Binder edits against a MerR family transcriptional regulator, one at a time

The target is a MerR family transcriptional regulator from Gammaproteobacteria, and the sequence used may be one domain of it.

Target sequence: MSHHRIGEAAQRAGMSTDTLRYYERIGLMRRALRDSGGRRAYTDAELERLRFIKRAQAMDFKLAEIRQLLELRDHPPSAREEARRLAHDKLAEVTERLRTLRHLRDELRLLLNLCASAEQCPILELKSARPARAAKAPRTARRQRASP

Starting binder, 71 residues: MEEFIEMKKVVDEIVEVLEQLIRVARESGRRHGLEEAFEEVARDFRDLARALEKQYRNMLMFYRMLVGFMQ

A model of the two together, with the target as the first chain:
């Protein structure tokens, strides 16, 4: 019913034909069956596999991880739990990035607030050391350093 | 899912703060190197915000595929 040539399959999966051939070479895709005219034919199931690979790459899964997901997909008795674990681990990575971004945002807001006052703007006072470091005396660093 | 939306929101906020810092550096007249650095970083975060929107759509589709796979 649904057989697609390599050009149509690549287009529908959002990749180049060279990429599709590469996936065949490295074993992520089974080599395409040939139709009666000797041309590569891809089923709808093979298109779904290509779409799965494409989406996993867009989520920063490495090819080795994608191979793992495909093997779990192909062997269903234990696959659901492990696939959920791999997706959850990726989500945990995103959550950690979010925490880091929030910290950066907060530090940049602090910097901006200091610069709005103009008294303590680190951007304008590159050599400034904060006086609040009194608990740790610098070796010989003097506050007497000349302004630029 | 919500994490990707929140990440984009935070990245947009970072861009807004960087744009304000760029204005401070520009108005000072003495920190053009810093202005250029902030502009480069802001451009990188704008690109990140666009990439996060694409990742969010891809994750929704990927999640639907995982759920369908598990049916």
């Amino acid at each position: 019913m649904s057989h697609h040539r390599i050009g149509e399959a690549a287009q529908r999966a959002g990749m180049s034909t060279d990429t599709l051939r590469y996936y065949e070479r490295i074993g992520l895709m089974r080599r395409a069956l040939r139709d009666s005219g000797g041309r590569r034919a891809y089923t709808d199931a093979e298109l779904e596999r290509l779409r799965f690979i494409k989406r996993a790459q867009a989520m920063d899964f490495k090819l080795a991880e994608i191979r793992q997901l495909l093997e779990l997909r192909d062997h269903p008795p234990s696959a659901r739990e492990e696939a959920r674990r791999l997706a959850h681990d990726k989500l945990a990575e995103v959550t950690e990035r979010l925490r880091t971004l929030r910290h950066l945002r907060d530090e940049l807001r602090l910097l901006l607030n200091l610069c709005a006052s103009a008294e303590q703007c680190p951007i304008l006072e590159l050599k400034s050391a904060r006086p609040a470091r009194a608990a740790k005396a610098p070796r010989t660093a003097r506050r007497q350093r000349a302004s630029p | 899912m919500e994490e990707f939306i929140e990440m984009k929101k935070v990245v947009d906020e970072i861009v807004e703060v960087l744009e304000q810092l760029i204005r401070v550096a520009r108005e000072s007249g003495r920190r053009h190197g810093l202005e250029e650095a902030f502009e480069e970083v802001a451009r990188d975060f704008r690109d990140l915000a666009r990439a996060l929107e694409k990742q969010y759509r891809n994750m929704l589709m990927f999640y639907r595929m995982l759920v369908g796979f598990m049916q």

Both the complexes and the effects described here come from computer-predicted structures judged at the binding interface; nothing has been measured.

The first design changes Gln20 to Met, and the edit is predicted to weaken binding. Gln20 sits on the binder's first helix, where it rests against the target's Leu112. Methionine is the greasier side chain and might be expected to suit a leucine, but the prediction doesn't place it with confidence, so no replacement contact can be read. The contacts don't explain the loss. The starting binder remains the incumbent.

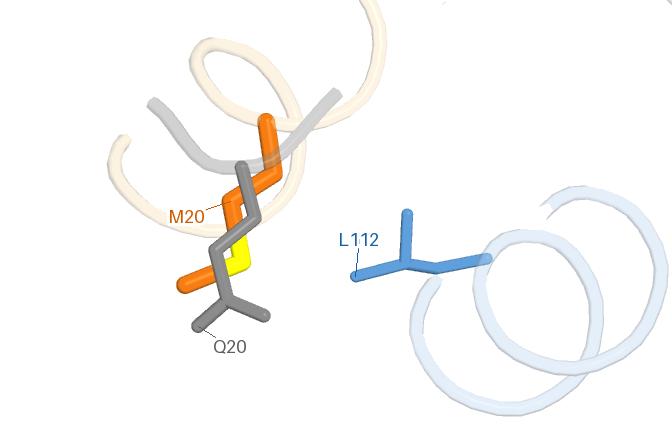
Gln20 to Met beside the target's Leu112, with the old side chain in gray, the new one in orange and the target in blue. These views use one predicted model apiece and draw its polar contacts as dashes; a bond that most other predictions lack is treated as absent in the text.

Met61 to Trp, compared with the incumbent, is predicted to preserve affinity for the target. Met61 is on the binder's second helix and lies against the target's Arg55. Tryptophan is much larger and aromatic, but its position in the model is uncertain, so it can't be said what the ring touches. The modest reading is that binding doesn't depend strongly on the methionine here. The incumbent is unchanged.

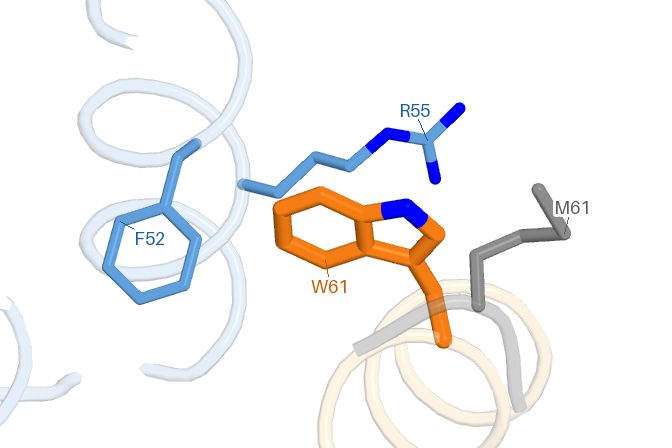
Met61 to Trp, shown with the target's Phe52 and Arg55.

The Ile14 to His design is set against the incumbent, and its predicted binding is inferior. Ile14, on helix 1, packs against the target's Leu101, Leu104 and Arg105, a largely greasy setting. Histidine is more polar, and the model gives it no dependable position. A likely reason for the loss is that a polar ring is a poor substitute for an aliphatic side chain between leucines. The isoleucine stays.

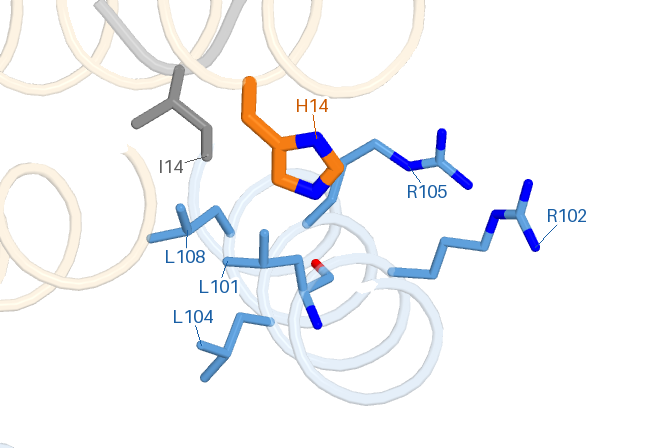
Ile14 to His among the target's Leu101, Arg102, Leu104, Arg105 and Leu108.

Met65 to Glu is predicted to have no effect on binding. Met65, on helix 2, packs against the target's Phe52 and Arg55. Glutamate gives up a greasy side chain for a negative charge, which could in principle suit the arginine and not the phenylalanine. The new side chain isn't confidently placed, however, so neither effect can be confirmed. The design is no improvement, and the incumbent keeps its methionine.

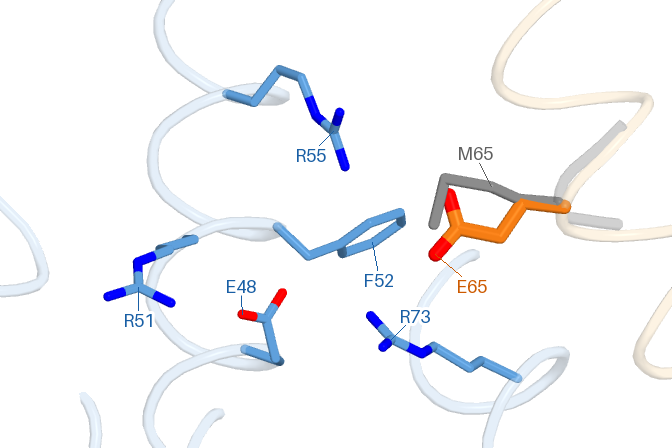
Met65 to Glu, with the target's Glu48, Arg51, Phe52, Arg55 and Arg73.

Gln55 to Glu, compared with the incumbent, is predicted to enhance affinity for the target, and by a large margin. In the incumbent, the side chain of Gln55 on helix 2 hydrogen-bonds to the backbone of the target's Ala58. Glu55 instead packs against the target's Arg97 and forms a salt bridge with it. The likely benefit is the pairing of opposite charges, which the neutral glutamine can't offer.

The whole pose shifts as well, so the salt bridge may not be the full story. Binder residues Glu3, Phe4 and His32 gain contacts with the target's Val94, Leu91 and Leu124, while Leu34, Phe45 and Met65 lose theirs with Ile123, Leu104 and Arg55. This design becomes the incumbent, and the edits that follow are made on top of Glu55.

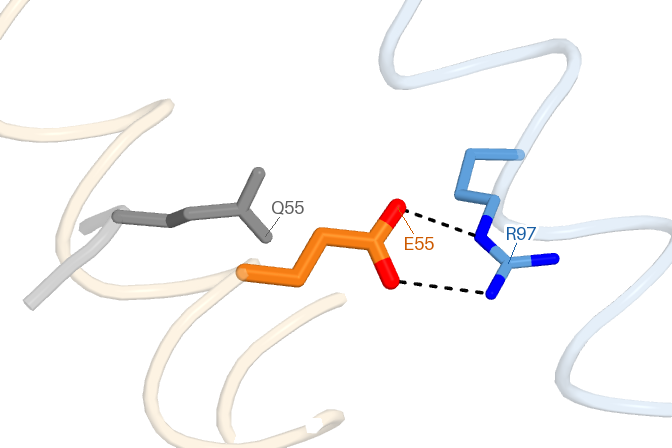
Gln55 to Glu near the target's Arg97, with the old binder laid onto the new pose.

The Phe69 to Tyr design is set against this new incumbent, and its predicted binding is far inferior. Phe69 lies near the end of helix 2, packed on the target's Leu72 and Arg73. Tyrosine keeps the aromatic ring and adds a hydroxyl group, yet it finds no trustworthy position in the model. Perhaps even that small added polarity is unwelcome beside the leucine. Phenylalanine is retained.

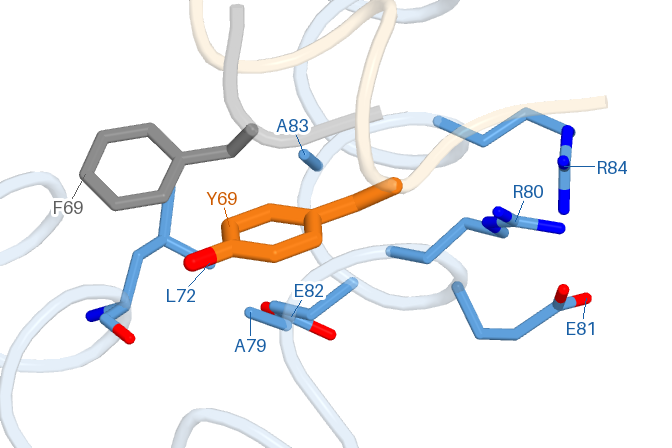
Phe69 to Tyr, laid onto the earlier design's pose, with the target's Leu72, Ala79, Arg80, Glu81, Glu82, Ala83 and Arg84.

The same position is edited again, this time Phe69 to Asp, and the change is predicted to weaken binding severely. The incumbent's contacts are those just described, with the target's Leu72 and Arg73. Aspartate is small and charged; it could attract the arginine, but it has no greasy surface to offer the leucine. Its placement is again uncertain. Taken with the tyrosine result, this suggests that the site favors a purely nonpolar ring. The incumbent stands.

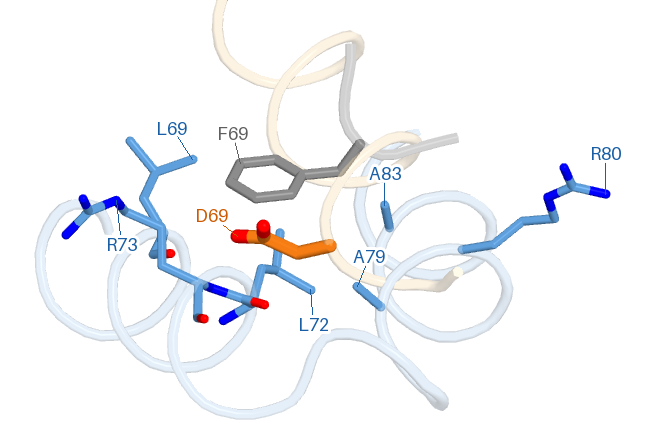
Phe69 to Asp, laid onto the earlier design's pose, with the target's Leu69, Leu72, Arg73, Ala79, Arg80 and Ala83.

Lys54 to Glu, compared with the incumbent, is predicted to reduce affinity for the target by a large margin. Lys54 is the neighbor of Glu55 on helix 2, and it forms a salt bridge with the target's Asp60. Glutamate reverses the charge, so a negative side chain would now face a negative aspartate. Repulsion is the likely problem, though the model doesn't settle on a position for Glu54. Lysine stays in place.

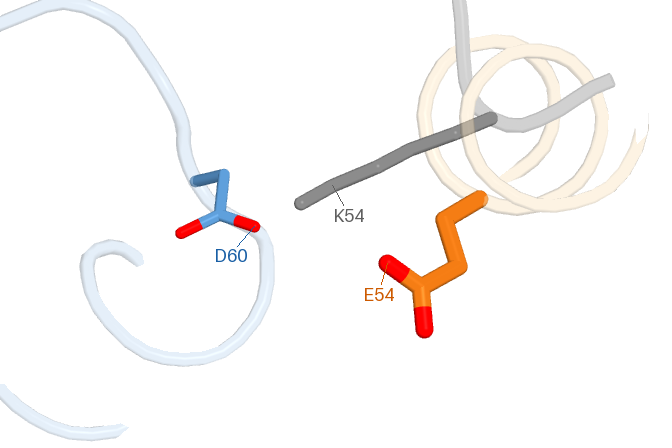
Lys54 to Glu beside the target's Asp60, laid onto the earlier design's pose.

The Lys54 to Gln design is set against the incumbent, and its predicted binding is indistinguishable. The salt bridge to the target's Asp60 disappears, but glutamine forms a hydrogen bond to the same residue. Glutamine is neutral, so it neither attracts the aspartate as lysine does nor repels it as glutamate should. That may be why this swap costs nothing visible. With no gain, the incumbent is kept.

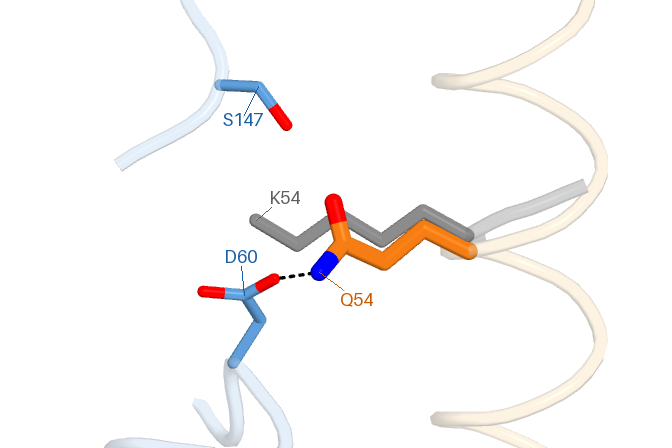
Lys54 to Gln, with the target's Asp60 and Ser147.

Lys54 to Asn is predicted to have no effect on binding. Asparagine is also neutral but shorter than glutamine, and it makes no lasting contact with the target, so the salt bridge to Asp60 is lost with nothing in its place. Across the three edits here, the salt bridge itself seems to matter little to the prediction, whereas a negative charge appears harmful. Lys54 is carried forward.

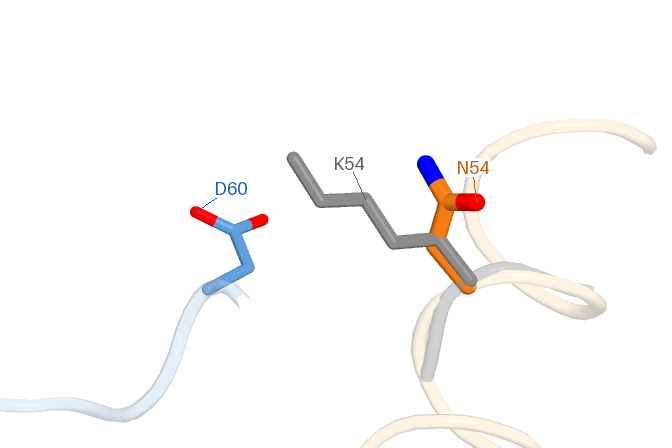
Lys54 to Asn beside the target's Asp60.

Phe62 to Met, compared with the incumbent, is predicted to reduce affinity for the target sharply. Phe62, on helix 2, packs against the target's Phe61, Glu65, Leu69 and Lys90, which makes it one of the better-connected side chains on this helix. Methionine is also nonpolar, so greasiness alone doesn't account for the drop. The loss of the aromatic ring is a plausible reason, but the methionine's own position is unclear. The phenylalanine remains.

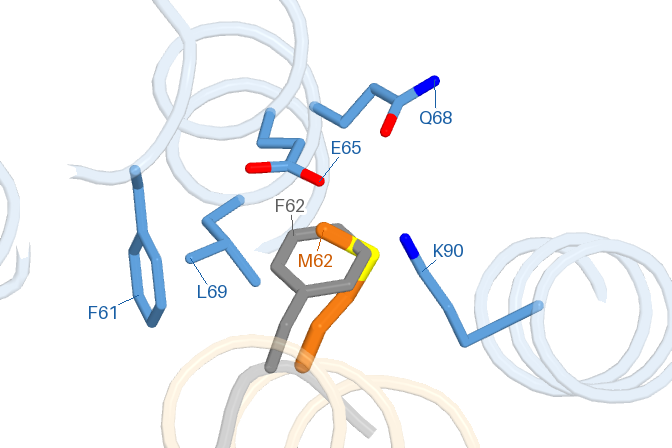
Phe62 to Met, laid onto the earlier design's pose, with the target's Phe61, Glu65, Gln68, Leu69 and Lys90.

The Phe45 to Tyr design is set against the incumbent, and its predicted binding is indistinguishable. Phe45, toward the start of helix 2, packs on the target's Ile123. Tyrosine keeps the ring but makes only glancing contact with the target's Leu111 and Ile123. The added hydroxyl does no visible harm here, in contrast to Phe69, perhaps because less depends on this contact. The incumbent is unchanged.

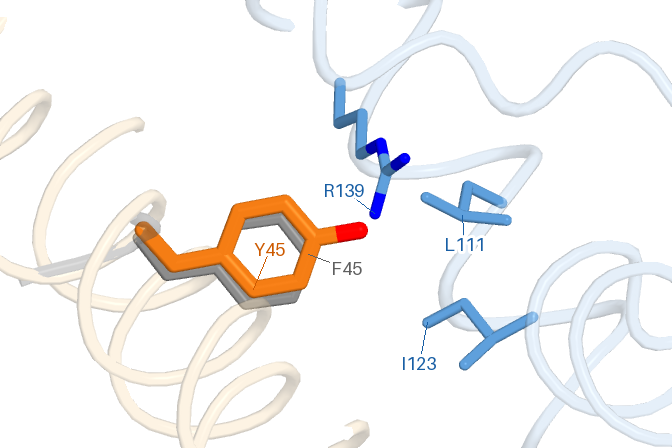
Phe45 to Tyr, with the target's Leu111, Ile123 and Arg139.

Gly29 to Ala is predicted to improve binding. Gly29 is near the end of helix 1 and has no lasting contact with the target; Ala29 does little more than graze the target's Leu124. The direct contact therefore seems too slight to explain the gain.

More changes nearby. Leu21 and Val24 of the binder now pack on the target's Cys115 and Ala116, and the side chain of Ser28 hydrogen-bonds to the backbone of Cys121. In exchange, His32 loses Leu124, and Phe38 loses both Ile123 and Leu124. Alanine generally favors a helix more than glycine does, so a steadier helix end is a reasonable inference. This design becomes the incumbent, now carrying both Glu55 and Ala29.

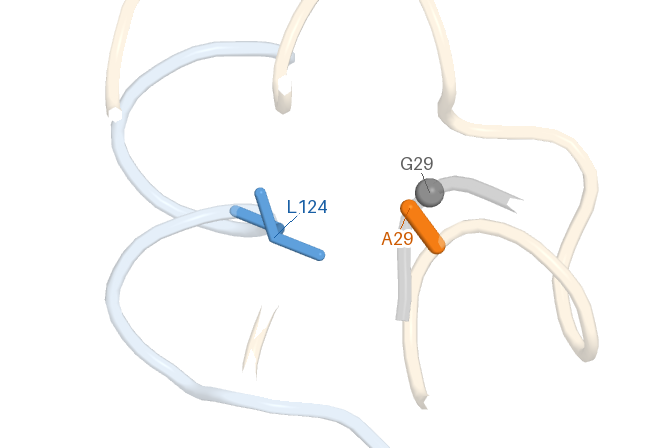
Gly29 to Ala near the target's Leu124.

Asp44 to Lys, compared with the incumbent, is predicted to preserve affinity for the target. Asp44, on helix 2, forms a salt bridge with the target's Lys127. Lysine brings a like charge, and it makes no steady contact. The hydrogen bond from Asn58 to the backbone of the target's Met59 also goes. These losses would suggest a weaker design, and the contacts don't explain why none is predicted. Asp44 stays.

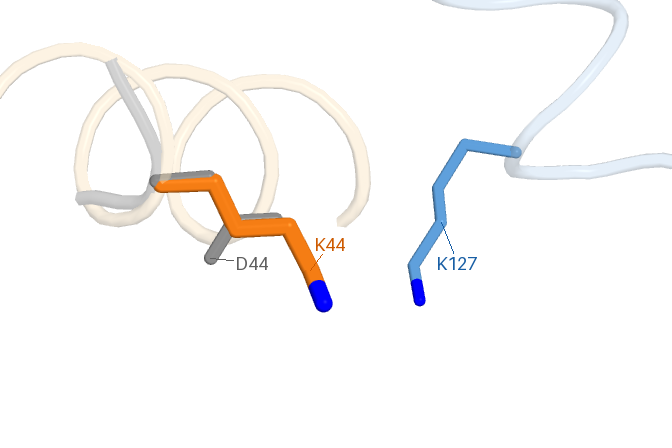
Asp44 to Lys beside the target's Lys127.

The Val10 to Leu design is set against the incumbent, and its predicted binding is indistinguishable. Val10, on helix 1, packs on the target's Leu98, Leu101 and Arg102. The slightly larger leucine keeps all three and adds Arg105. Both side chains are aliphatic, so the character of the contact hardly changes, and the extra reach brings no predicted benefit. Valine is kept.

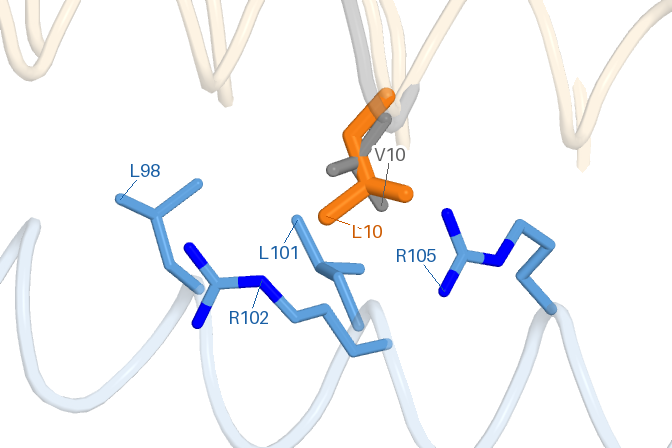
Val10 to Leu, with the target's Leu98, Leu101, Arg102 and Arg105.

Val17 to Ile is predicted to have no effect on binding. This helix 1 residue packs on the target's Leu108, Arg109 and Leu112, and isoleucine touches the same three. Nearby, the binder's Leu21 loses its contact with Leu108. As at Val10, one aliphatic side chain stands in for another, and the small gain in size appears to buy nothing. The incumbent remains.

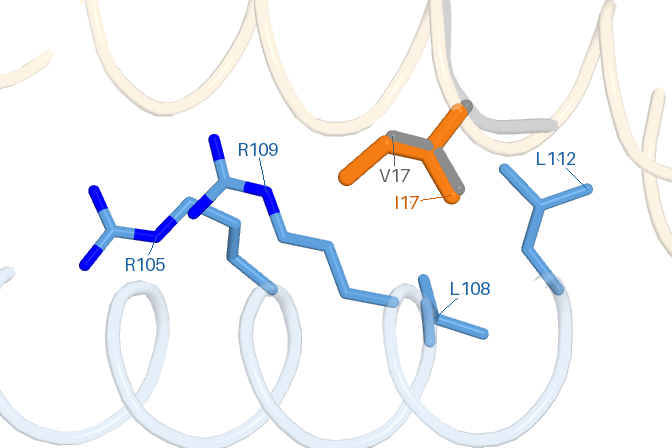
Val17 to Ile, with the target's Arg105, Leu108, Arg109 and Leu112.

Glu40 to Lys, compared with the incumbent, is predicted to preserve affinity for the target. Glu40, at the start of helix 2, packs on the target's Lys127 and forms a salt bridge with it. Lys40 still packs there, but the attraction is replaced by like charge. Elsewhere, Ala37 gains the target's Leu124 and Phe62 gains Gln68, while Asn58 loses its hydrogen bond to Met59. Those gains may offset the losses, though this is uncertain. Glu40 is retained.

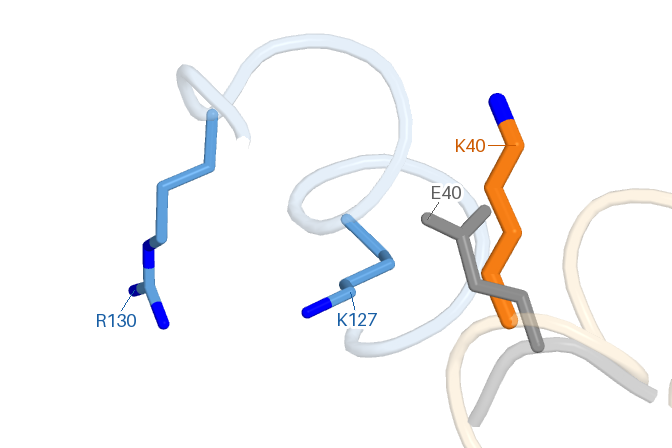
Glu40 to Lys, with the target's Lys127 and Arg130.

The Met59 to Asp design is set against the incumbent, and its predicted binding is indistinguishable. The binder's Met59, on helix 2, packs on the target's Glu93 and Val94. Asp59 forms salt bridges with the target's Lys90 and Arg97, but it also sits close to the negative Glu65 and Glu93. Attraction and repulsion may roughly cancel. Met7 gains Arg97, while Glu3 loses Val94 and Ile14 loses Leu104. Met59 stays.

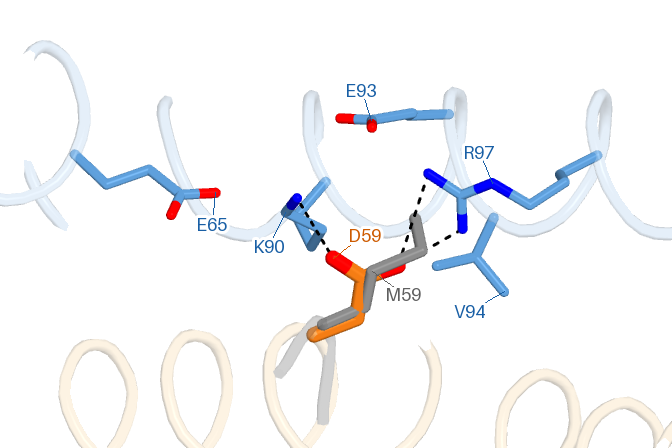
Met59 to Asp, with the target's Glu65, Lys90, Glu93, Val94 and Arg97.

Asn58 to Gln is predicted to have no effect on binding. The side chain of Asn58, on helix 2, hydrogen-bonds to the backbone of the target's Met59; the longer glutamine bonds to the backbone of Asp60 instead. One polar contact replaces another of the same kind, which fits the unchanged prediction. The incumbent keeps its asparagine.

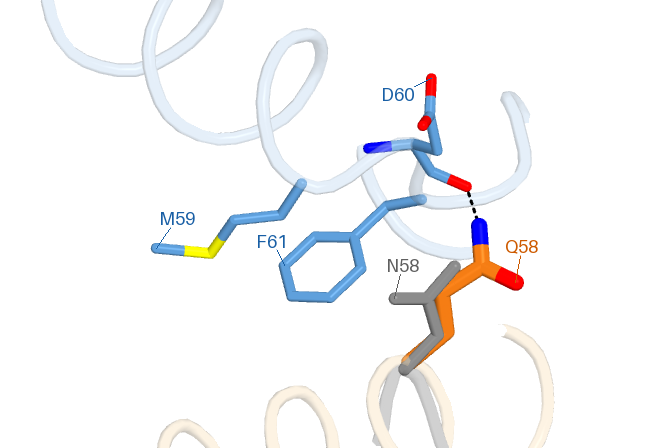
Asn58 to Gln, with the target's Met59, Asp60 and Phe61.

The best design overall is therefore the starting binder with two edits, Gln55 to Glu and Gly29 to Ala. It is predicted to bind far better than the start, and its interface is modelled with confidence.

Best binder: MEEFIEMKKVVDEIVEVLEQLIRVARESARRHGLEEAFEEVARDFRDLARALEKEYRNMLMFYRMLVGFMQ

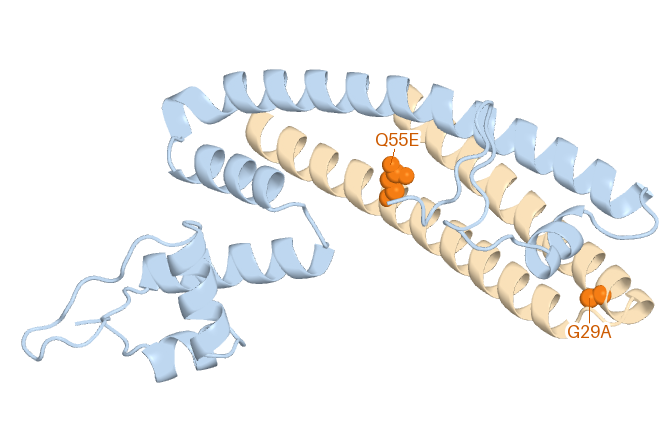
The whole complex, with the target in pale blue, the binder in pale orange and the side chains that differ from the start as orange spheres.

What this target wants, as far as the predictions show, is a binder whose two helices combine greasy contacts with well-placed charge. On helix 2, the predictions favor an acidic side chain at position 55, facing the target's Arg97, and phenylalanine at 62 and 69. Methionine fails at 62, and both tyrosine and aspartate fail at 69. Position 54, opposite Asp60, can be positive or neutral but should not be glutamate.

On helix 1, the predictions favor aliphatic side chains at 10, 14 and 17, against the target's leucines. Valine and its slightly larger relatives do equally well at 10 and 17, while histidine is a poor choice at 14. Gln20 is better left alone than changed to methionine, for reasons that remain unclear. Alanine is preferred to glycine at 29, probably for its effect on the surroundings more than for its own contact.

Other positions are more forgiving of the edits tried: 40, 44, 45, 58, 59, 61 and 65. Losing a salt bridge to Lys127 at 40 or 44 has no predicted cost when only one of them is changed; changing both is untested. Glu6 and Glu13 also form salt bridges, with the target's Arg102 and with Arg105 and Arg109, but neither was edited, so their importance is unknown. The broader lesson is to match charge where it clearly counts, protect the key aromatic rings, and not assume that every visible contact contributes equally.